Biochemist: The target is a Streptomyces DUF4232 domain-containing protein, possibly just one domain: MAIEAGSVCTSLTDRRYEVSCGTTAFGDIRYNCTAGQRVRCPRTAAVTLRNVGRIPMAVIVVSGVREGDRRFAPPTALAPGSTVTLRPRPEGGYFFDILVRSVKPGHGVVKVLAVR

The starting binder is a nanobody: EVQLVESGGGLVQPGGSLRLSCAASGRTSSTAVMAWFRQAPGQEREFVAGIIWSIGYPLYADSVRGRFTNSRDNSKNTLYLQMNSLRAEDTAVYYCAAVGFGFFNLKNLLSRVDYWGQGTLVTVSS

A model of the two together, with the target as the first chain:
Amino acid sequence: MAIEAGSVCTSLTDRRYEVSCGTTAFGDIRYNCTAGQRVRCPRTAAVTLRNVGRIPMAVIVVSGVREGDRRFAPPTALAPGSTVTLRPRPEGGYFFDILVRSVKPGHGVVKVLAVR
Amino acid sequence: EVQLVESGGGLVQPGGSLRLSCAASGRTSSTAVMAWFRQAPGQEREFVAGIIWSIGYPLYADSVRGRFTNSRDNSKNTLYLQMNSLRAEDTAVYYCAAVGFGFFNLKNLLSRVDYWGQGTLVTVSS
């Protein structure tokens, strides 16, 4: 299942539990690039999220230059009602996943507004 | 475990209205979405409408947007579906469903249903 505009990531967590909003095992958060010899696999450049819930959230981009190089970015705060656009580091690299967690006890709800 | 009981189905003429109810009981605190699905004879179950329970955020299939309105009574753990401007193609058994927390979009919501109700029949006929 690929992340797309309209996707929802929900959690029943306190601030110690992270939920993945990605769906691929070893590739881009959107494109499931299989091993085989092909021209460059498409890659996700950006994901725009909105916190549509009532509690503050933290979001973490998982990215890297190659499959085995999964790096976790520092958490980005996402207050209720706020929007953020997330990109891989380095730009043009793999966008593997987005992790979300609650900053306070409660139900977290984050909506995907756009995927590029 | 969650128990879901639908009510409000019946026979109605085209252009008419019905209001469905789904009472939830049991361990409902782990439910992220409550939703309505429907199944016409010989067809697969299809998503109709739902609510992200904690915030009351509505979700609709395109085929019912503007005609159906979902709502909730949080104090009674009850999901409602107001169906207006009913058409013959709305004839189906309507099922209440409970979905746990996680990552979803409407394409995969059916596969994520944890608990189903028994269904209530809606017939739209002249």

Numbering each chain sequentially, how does it sit?

Structural biologist: In CDR3, Gly102 and Phe104 form backbone hydrogen bonds with the target strand at Thr10 and Val8. Phe101 and Phe103 lie against the target, and Lys107 makes a salt bridge to target Glu4. CDR2 contributes nonpolar contacts through Ile52 and Ile55. All these structures and binding effects are predictions from modelled interfaces, not measurements.

Biochemist: Claim: the Tyr57→Lys + Phe101→Tyr candidate binds better than the starting design. Agree?

Structural biologist: Disagree; it is predicted to bind worse, with no reliable pose. Lysine replaces a hydrogen bond partner of target Lys111 with a like charge, while tyrosine brings a hydroxyl near target Leu12. Either could be responsible.

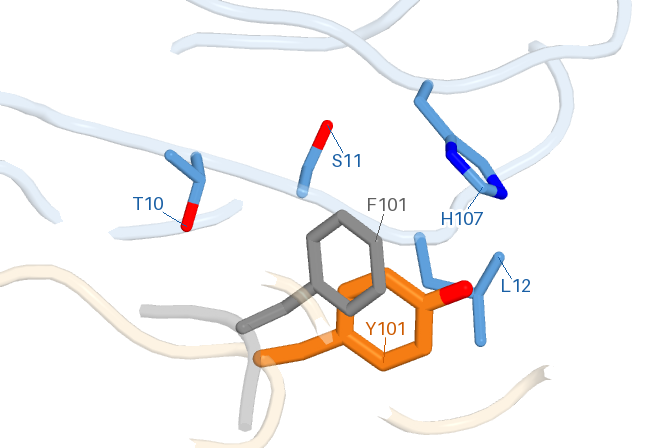
Phe101→Tyr overlaid on the earlier pose near target Thr10, Ser11, Leu12 and His107, with the old side chain gray, the new orange and the target blue. Here and below, any dashes link polar atoms that lie close in one sampled model; some don't hold up in repeat predictions, and the text doesn't count them.

Biochemist: Will the target be bound less tightly after Ser54→Asp + Phe104→Arg?

Structural biologist: Yes, far less tightly in the prediction, and the placement becomes uncertain. Ser54 touches target His107 and Phe104 covers target Val8. Charges may suit these spots poorly, but their effects are inseparable here.

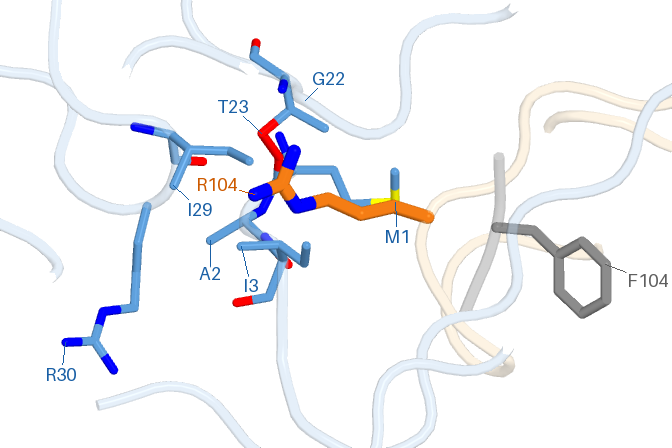
Phe104→Arg overlaid on the earlier pose, with target Met1, Ile3, Thr23 and Arg30.

Biochemist: Does Ile52→Val help or hurt?

Structural biologist: It is predicted to hurt, leaving no dependable pose. Binder Ile52 rests against target Val8 and Val109; valine, a carbon shorter, may underfill that nonpolar patch.

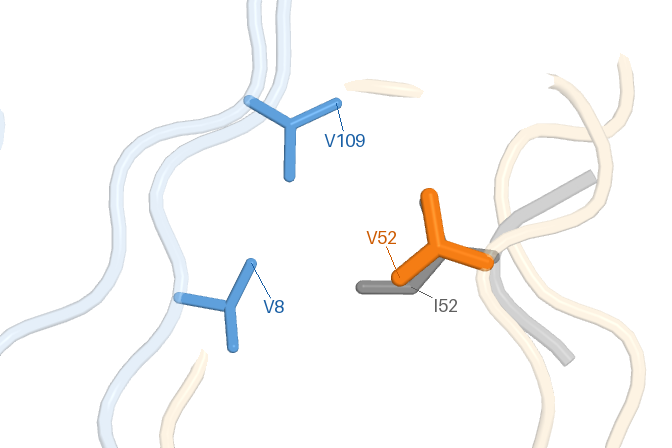
Ile52→Val beside target Val8 and Val109.

Biochemist: Categorise Ile55→Met: affinity-enhancing, affinity-reducing or affinity-neutral.

Structural biologist: Affinity-reducing, as modelled, without a settled pose. Ile55 nestles against target Val52, Gly53, Arg54 and Val109. Methionine is also hydrophobic, but its flexible, unbranched chain may fit less snugly.

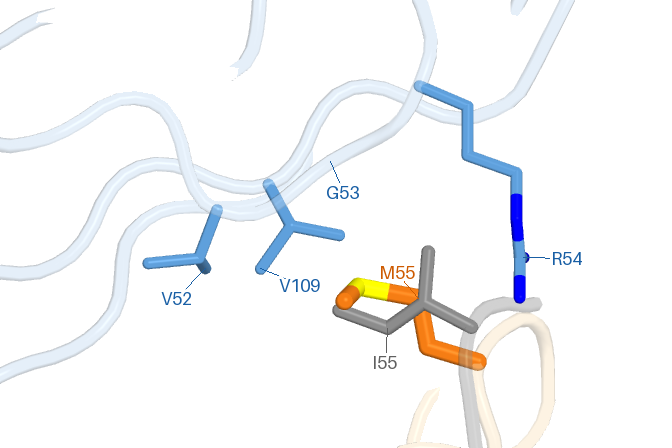
Ile55→Met among target Val52, Gly53, Arg54 and Val109.

Biochemist: Claim: Ser29→Tyr, in CDR1, beats the running best. Agree?

Structural biologist: Agree; it is predicted to bind better and becomes the running best. Serine grazes target Leu12 and His107, tyrosine only grazes His107, and binder Ile55 loses touch with target Arg54. These contacts don't explain the gain.

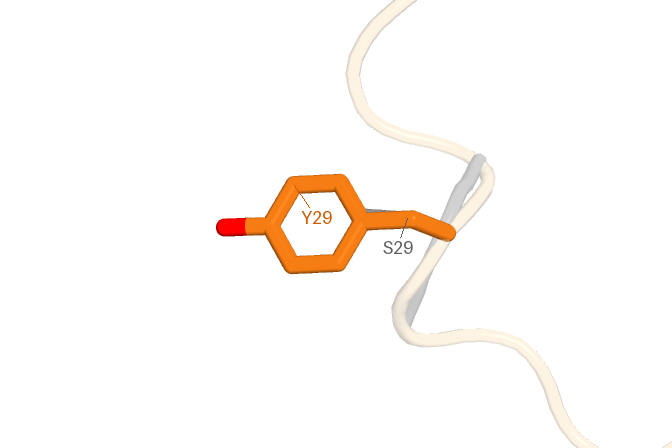
Ser29→Tyr, with no target residue near enough to draw.

Biochemist: Is binding less tight after Phe101→Ile?

Structural biologist: No, it is predicted to be tighter, so Ile101 joins Tyr29 in the running best. Isoleucine keeps the contacts with target Thr10, Ser11 and Leu12 while giving up His107. A compact, branched side chain may sit more comfortably along this strand than a ring.

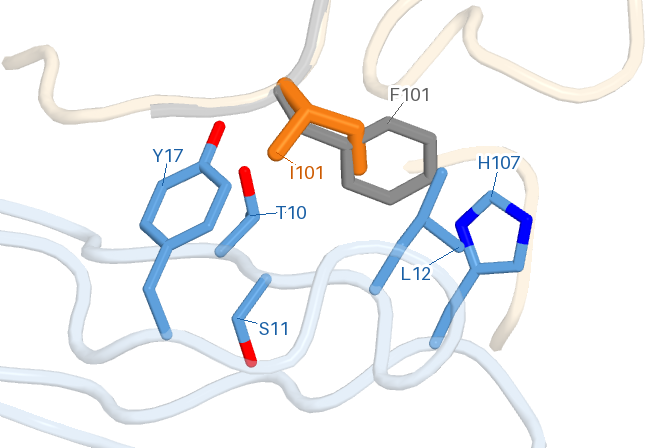
Phe101→Ile with target Thr10, Ser11, Leu12, Tyr17 and His107.

Biochemist: Does Ile55→Phe + Asn105→Arg help or hurt?

Structural biologist: It hurts greatly in the prediction, and no trustworthy pose emerges. Ile55 meets target Val52, Gly53 and Val109, and Asn105 meets target Ser7. Both replacements are larger, so either might crowd the interface.

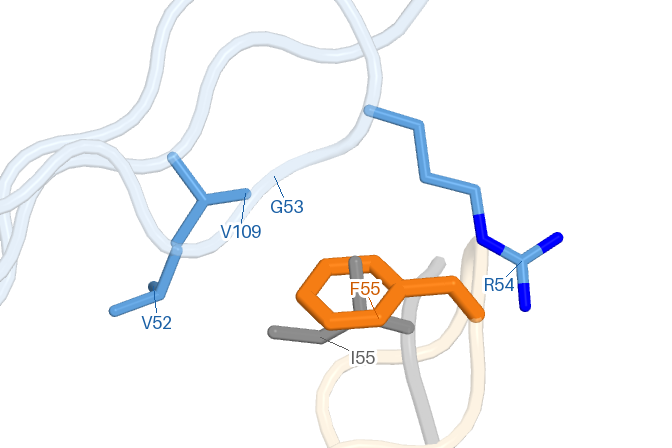
Ile55→Phe near target Val52, Gly53, Arg54 and Val109.

Biochemist: How would you categorise Phe103→Leu?

Structural biologist: As affinity-reducing, by prediction. The ring spans target Met1, Ile3, Ser7, Cys9 and Cys21. Leucine no longer reaches Ile3 or Ser7, and binder Ile55 also loses target Val52. This broad patch seems to need the larger side chain.

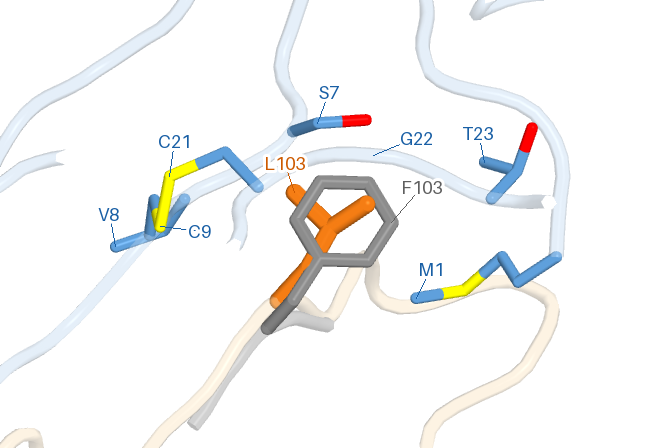
Phe103→Leu with target Met1, Ser7, Cys9 and Cys21.

Biochemist: Claim: the Ile55→Trp candidate binds better than the running best. Agree?

Structural biologist: Disagree; its predicted binding is far worse, with no clear placement. The indole is probably too bulky for isoleucine's spot against target Val52, Gly53 and Val109.

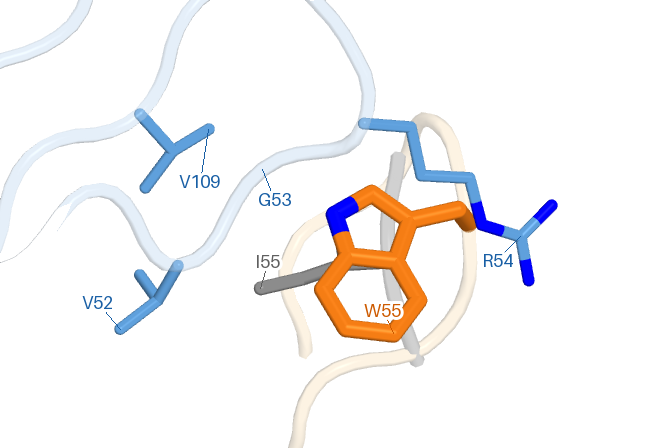
Ile55→Trp beside target Val52, Gly53, Arg54 and Val109.

Biochemist: Will Ile101→Phe + Phe104→Gln loosen binding?

Structural biologist: Yes, it is expected to be much looser, and the pose is unresolved. Restoring Phe101 undoes an earlier gain, yet that residue previously allowed a defined pose. So polar glutamine, replacing the ring over target Val8, probably adds to the damage.

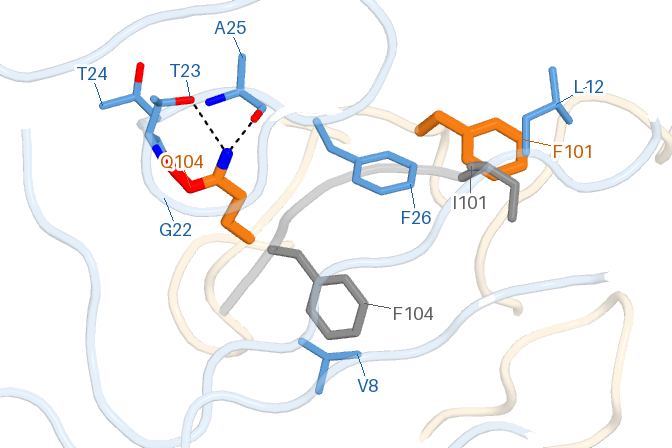
Ile101→Phe + Phe104→Gln, with target Val8, Leu12, Thr23 and Phe26.

Biochemist: Does Gly102→Glu + Lys107→Asn help or hurt?

Structural biologist: It is predicted to hurt badly, without a credible pose. A side chain at 102 could obstruct the backbone pairing with target Thr10, and neutral asparagine cannot keep the salt bridge to target Glu4. Their shares are unknown.

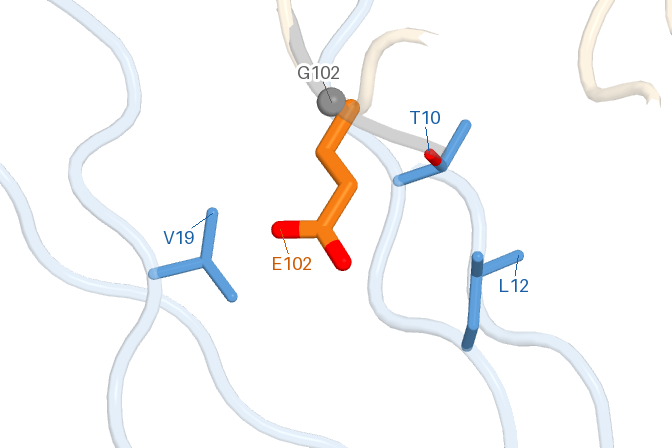
Gly102→Glu near target Thr10, Leu12 and Val19.

Biochemist: Which category fits Ile101→Val?

Structural biologist: Roughly affinity-neutral, as computed, so Ile101 stays. Valine still reaches target Thr10, Ser11 and Leu12, suggesting that the shared branched, nonpolar shape matters more than isoleucine's extra carbon.

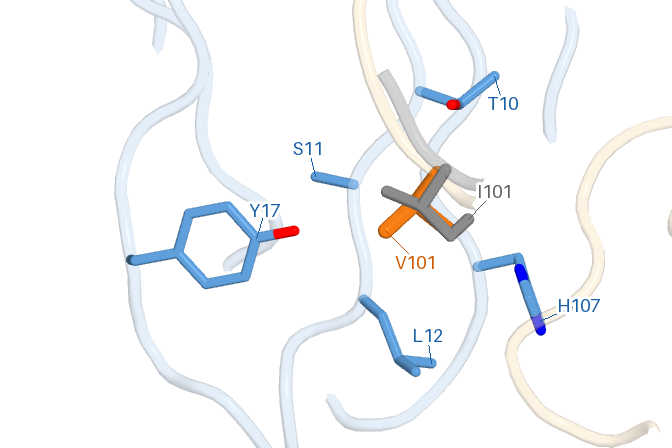
Ile101→Val with target Thr10, Ser11, Leu12, Tyr17 and His107.

Biochemist: Claim: Ser54→Arg + Ile101→Gln improves on the running best. Agree?

Structural biologist: Disagree; modelled binding is far worse and the pose uncertain. Binder Ser54 touches target His107, and its backbone hydrogen-bonds to target Arg54, which another arginine might repel. Glutamine also puts a polar group beside target Leu12. Either could contribute.

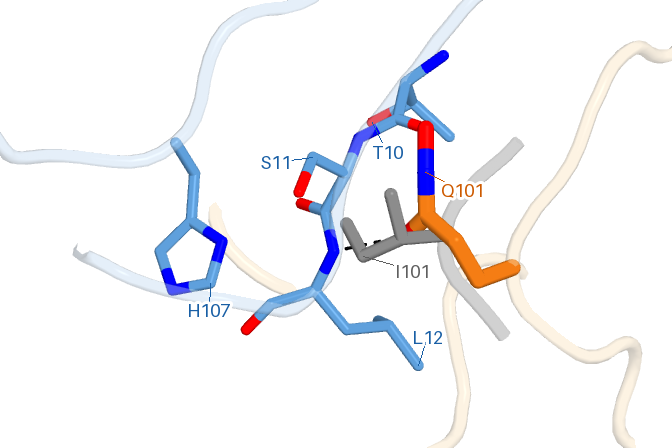
Ile101→Gln beside target Thr10, Ser11, Leu12 and His107.

Biochemist: Will the target be held less tightly after Tyr29→Pro?

Structural biologist: Yes, less tightly, by prediction. In the model of the current running best, Tyr29 lies against target Leu12 and His107, with a backbone hydrogen bond to the latter. Proline keeps that bond and the Leu12 contact but stops leaning on His107, which may explain the loss.

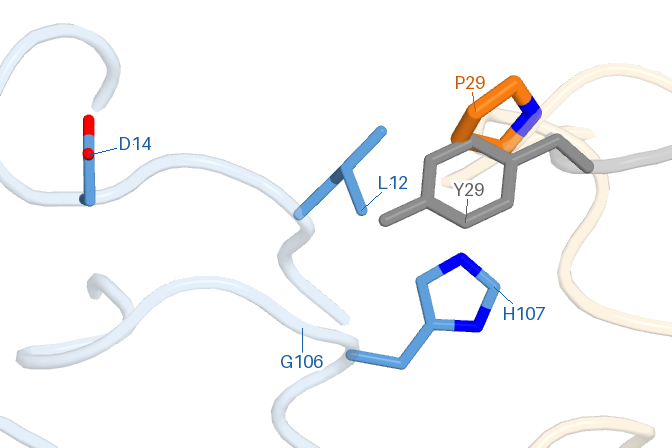
Tyr29→Pro with target Leu12, Asp14, Gly106 and His107.

Biochemist: Does Tyr29→Thr + Ile101→Ser help or hurt?

Structural biologist: The prediction is that it hurts severely, with no firm placement. Both substitutions put small polar residues where larger ones meet target Leu12, plausibly uncovering it, though neither can be blamed alone.

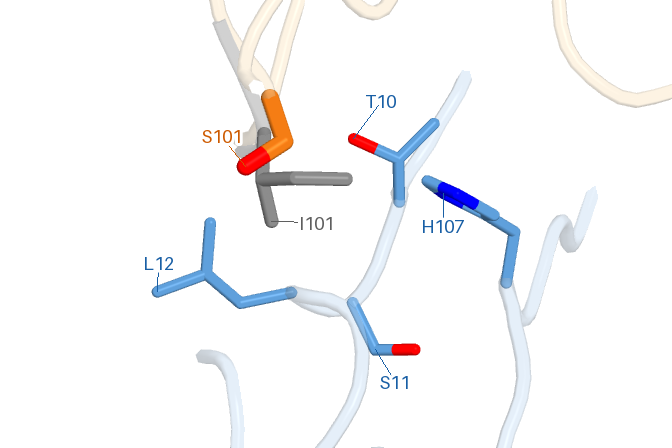
Ile101→Ser near target Thr10, Ser11, Leu12 and His107.

Biochemist: Categorise Thr31→Ile + Ile55→Val.

Structural biologist: Predicted to be affinity-reducing. Binder position 31 just brushes target His107 either way, while Val55 keeps target Gly53 but loses Val52 and Val109. That lost packing is a plausible cause, although the pair doesn't isolate it.

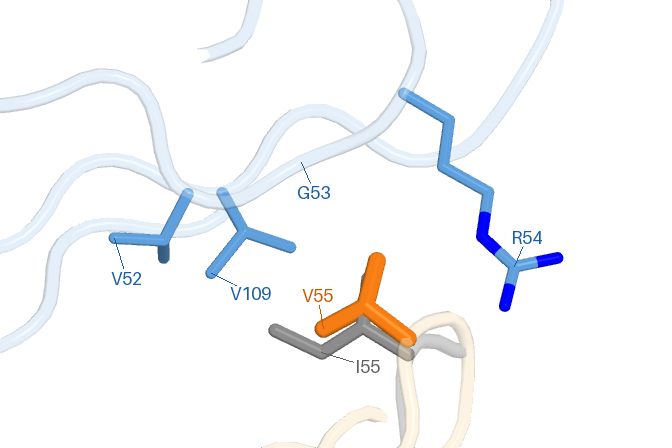
Ile55→Val among target Val52, Gly53, Arg54 and Val109.

Biochemist: Claim: the Gly56→Asp + Tyr57→Ser candidate binds better than the running best. Agree?

Structural biologist: Agree; it is predicted to bind better, and both substitutions carry forward. Neither new residue contacts the target steadily, and Tyr57's hydrogen bond to target Lys111 disappears. However, binder framework Arg72 no longer sits close to target Arg54. Relieved repulsion may help, but neither substitution can take the credit alone.

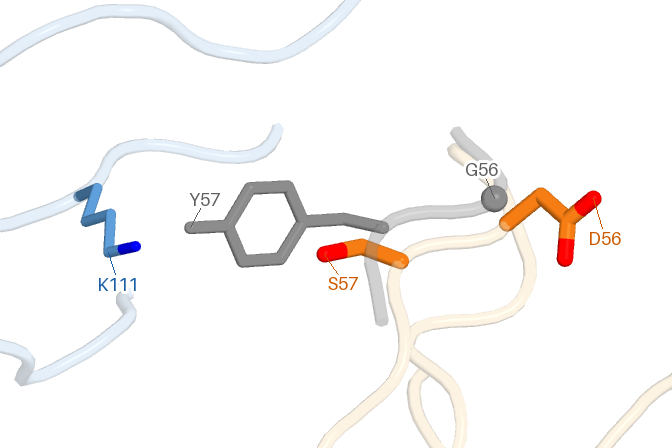
Gly56→Asp + Tyr57→Ser, with target Lys111.

Biochemist: Which design is best overall?

Structural biologist: The one carrying Ser29→Tyr + Gly56→Asp + Tyr57→Ser + Phe101→Ile. It is predicted to bind far better than the start, with moderate confidence in its interface: EVQLVESGGGLVQPGGSLRLSCAASGRTYSTAVMAWFRQAPGQEREFVAGIIWSIDSPLYADSVRGRFTNSRDNSKNTLYLQMNSLRAEDTAVYYCAAVGIGFFNLKNLLSRVDYWGQGTLVTVSS

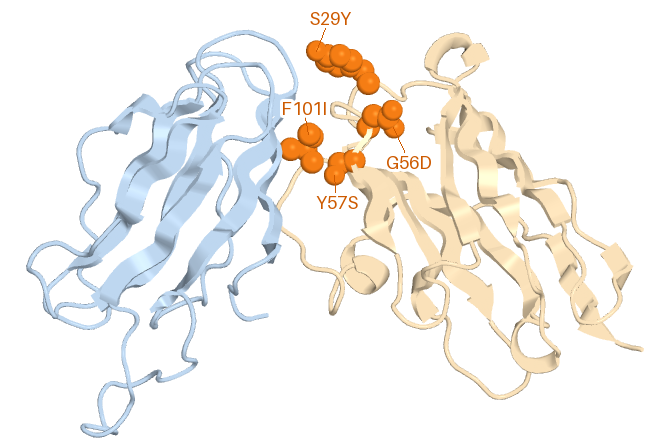
The whole final complex, target pale blue and binder pale orange, with side chains that differ from the start as orange spheres.

Biochemist: So what does this target want from a binder?

Structural biologist: The predictions favor a CDR3 that pairs its backbone with the target strand at Val8 and Thr10 and covers the surroundings with nonpolar side chains. That means isoleucine or valine at binder 101 beside target Leu12, and phenylalanine at 103 across the patch around target Met1, Cys9 and Cys21. Gly102, Phe104 and the Lys107 salt bridge to target Glu4 look worth keeping, though they change only in paired substitutions.

In CDR2, they favor isoleucine at both 52 and 55 against the target's valines, with little Ser54 beside target His107. In CDR1, they favor Tyr29 near target Leu12 and His107. Asp56 with Ser57 is preferred even without the hydrogen bond to target Lys111.

They argue against shrinking binder 52 or 103 and reshaping 55. More tentatively, they warn against polar or charged side chains at 101 and 104, and positive charge near target Arg54.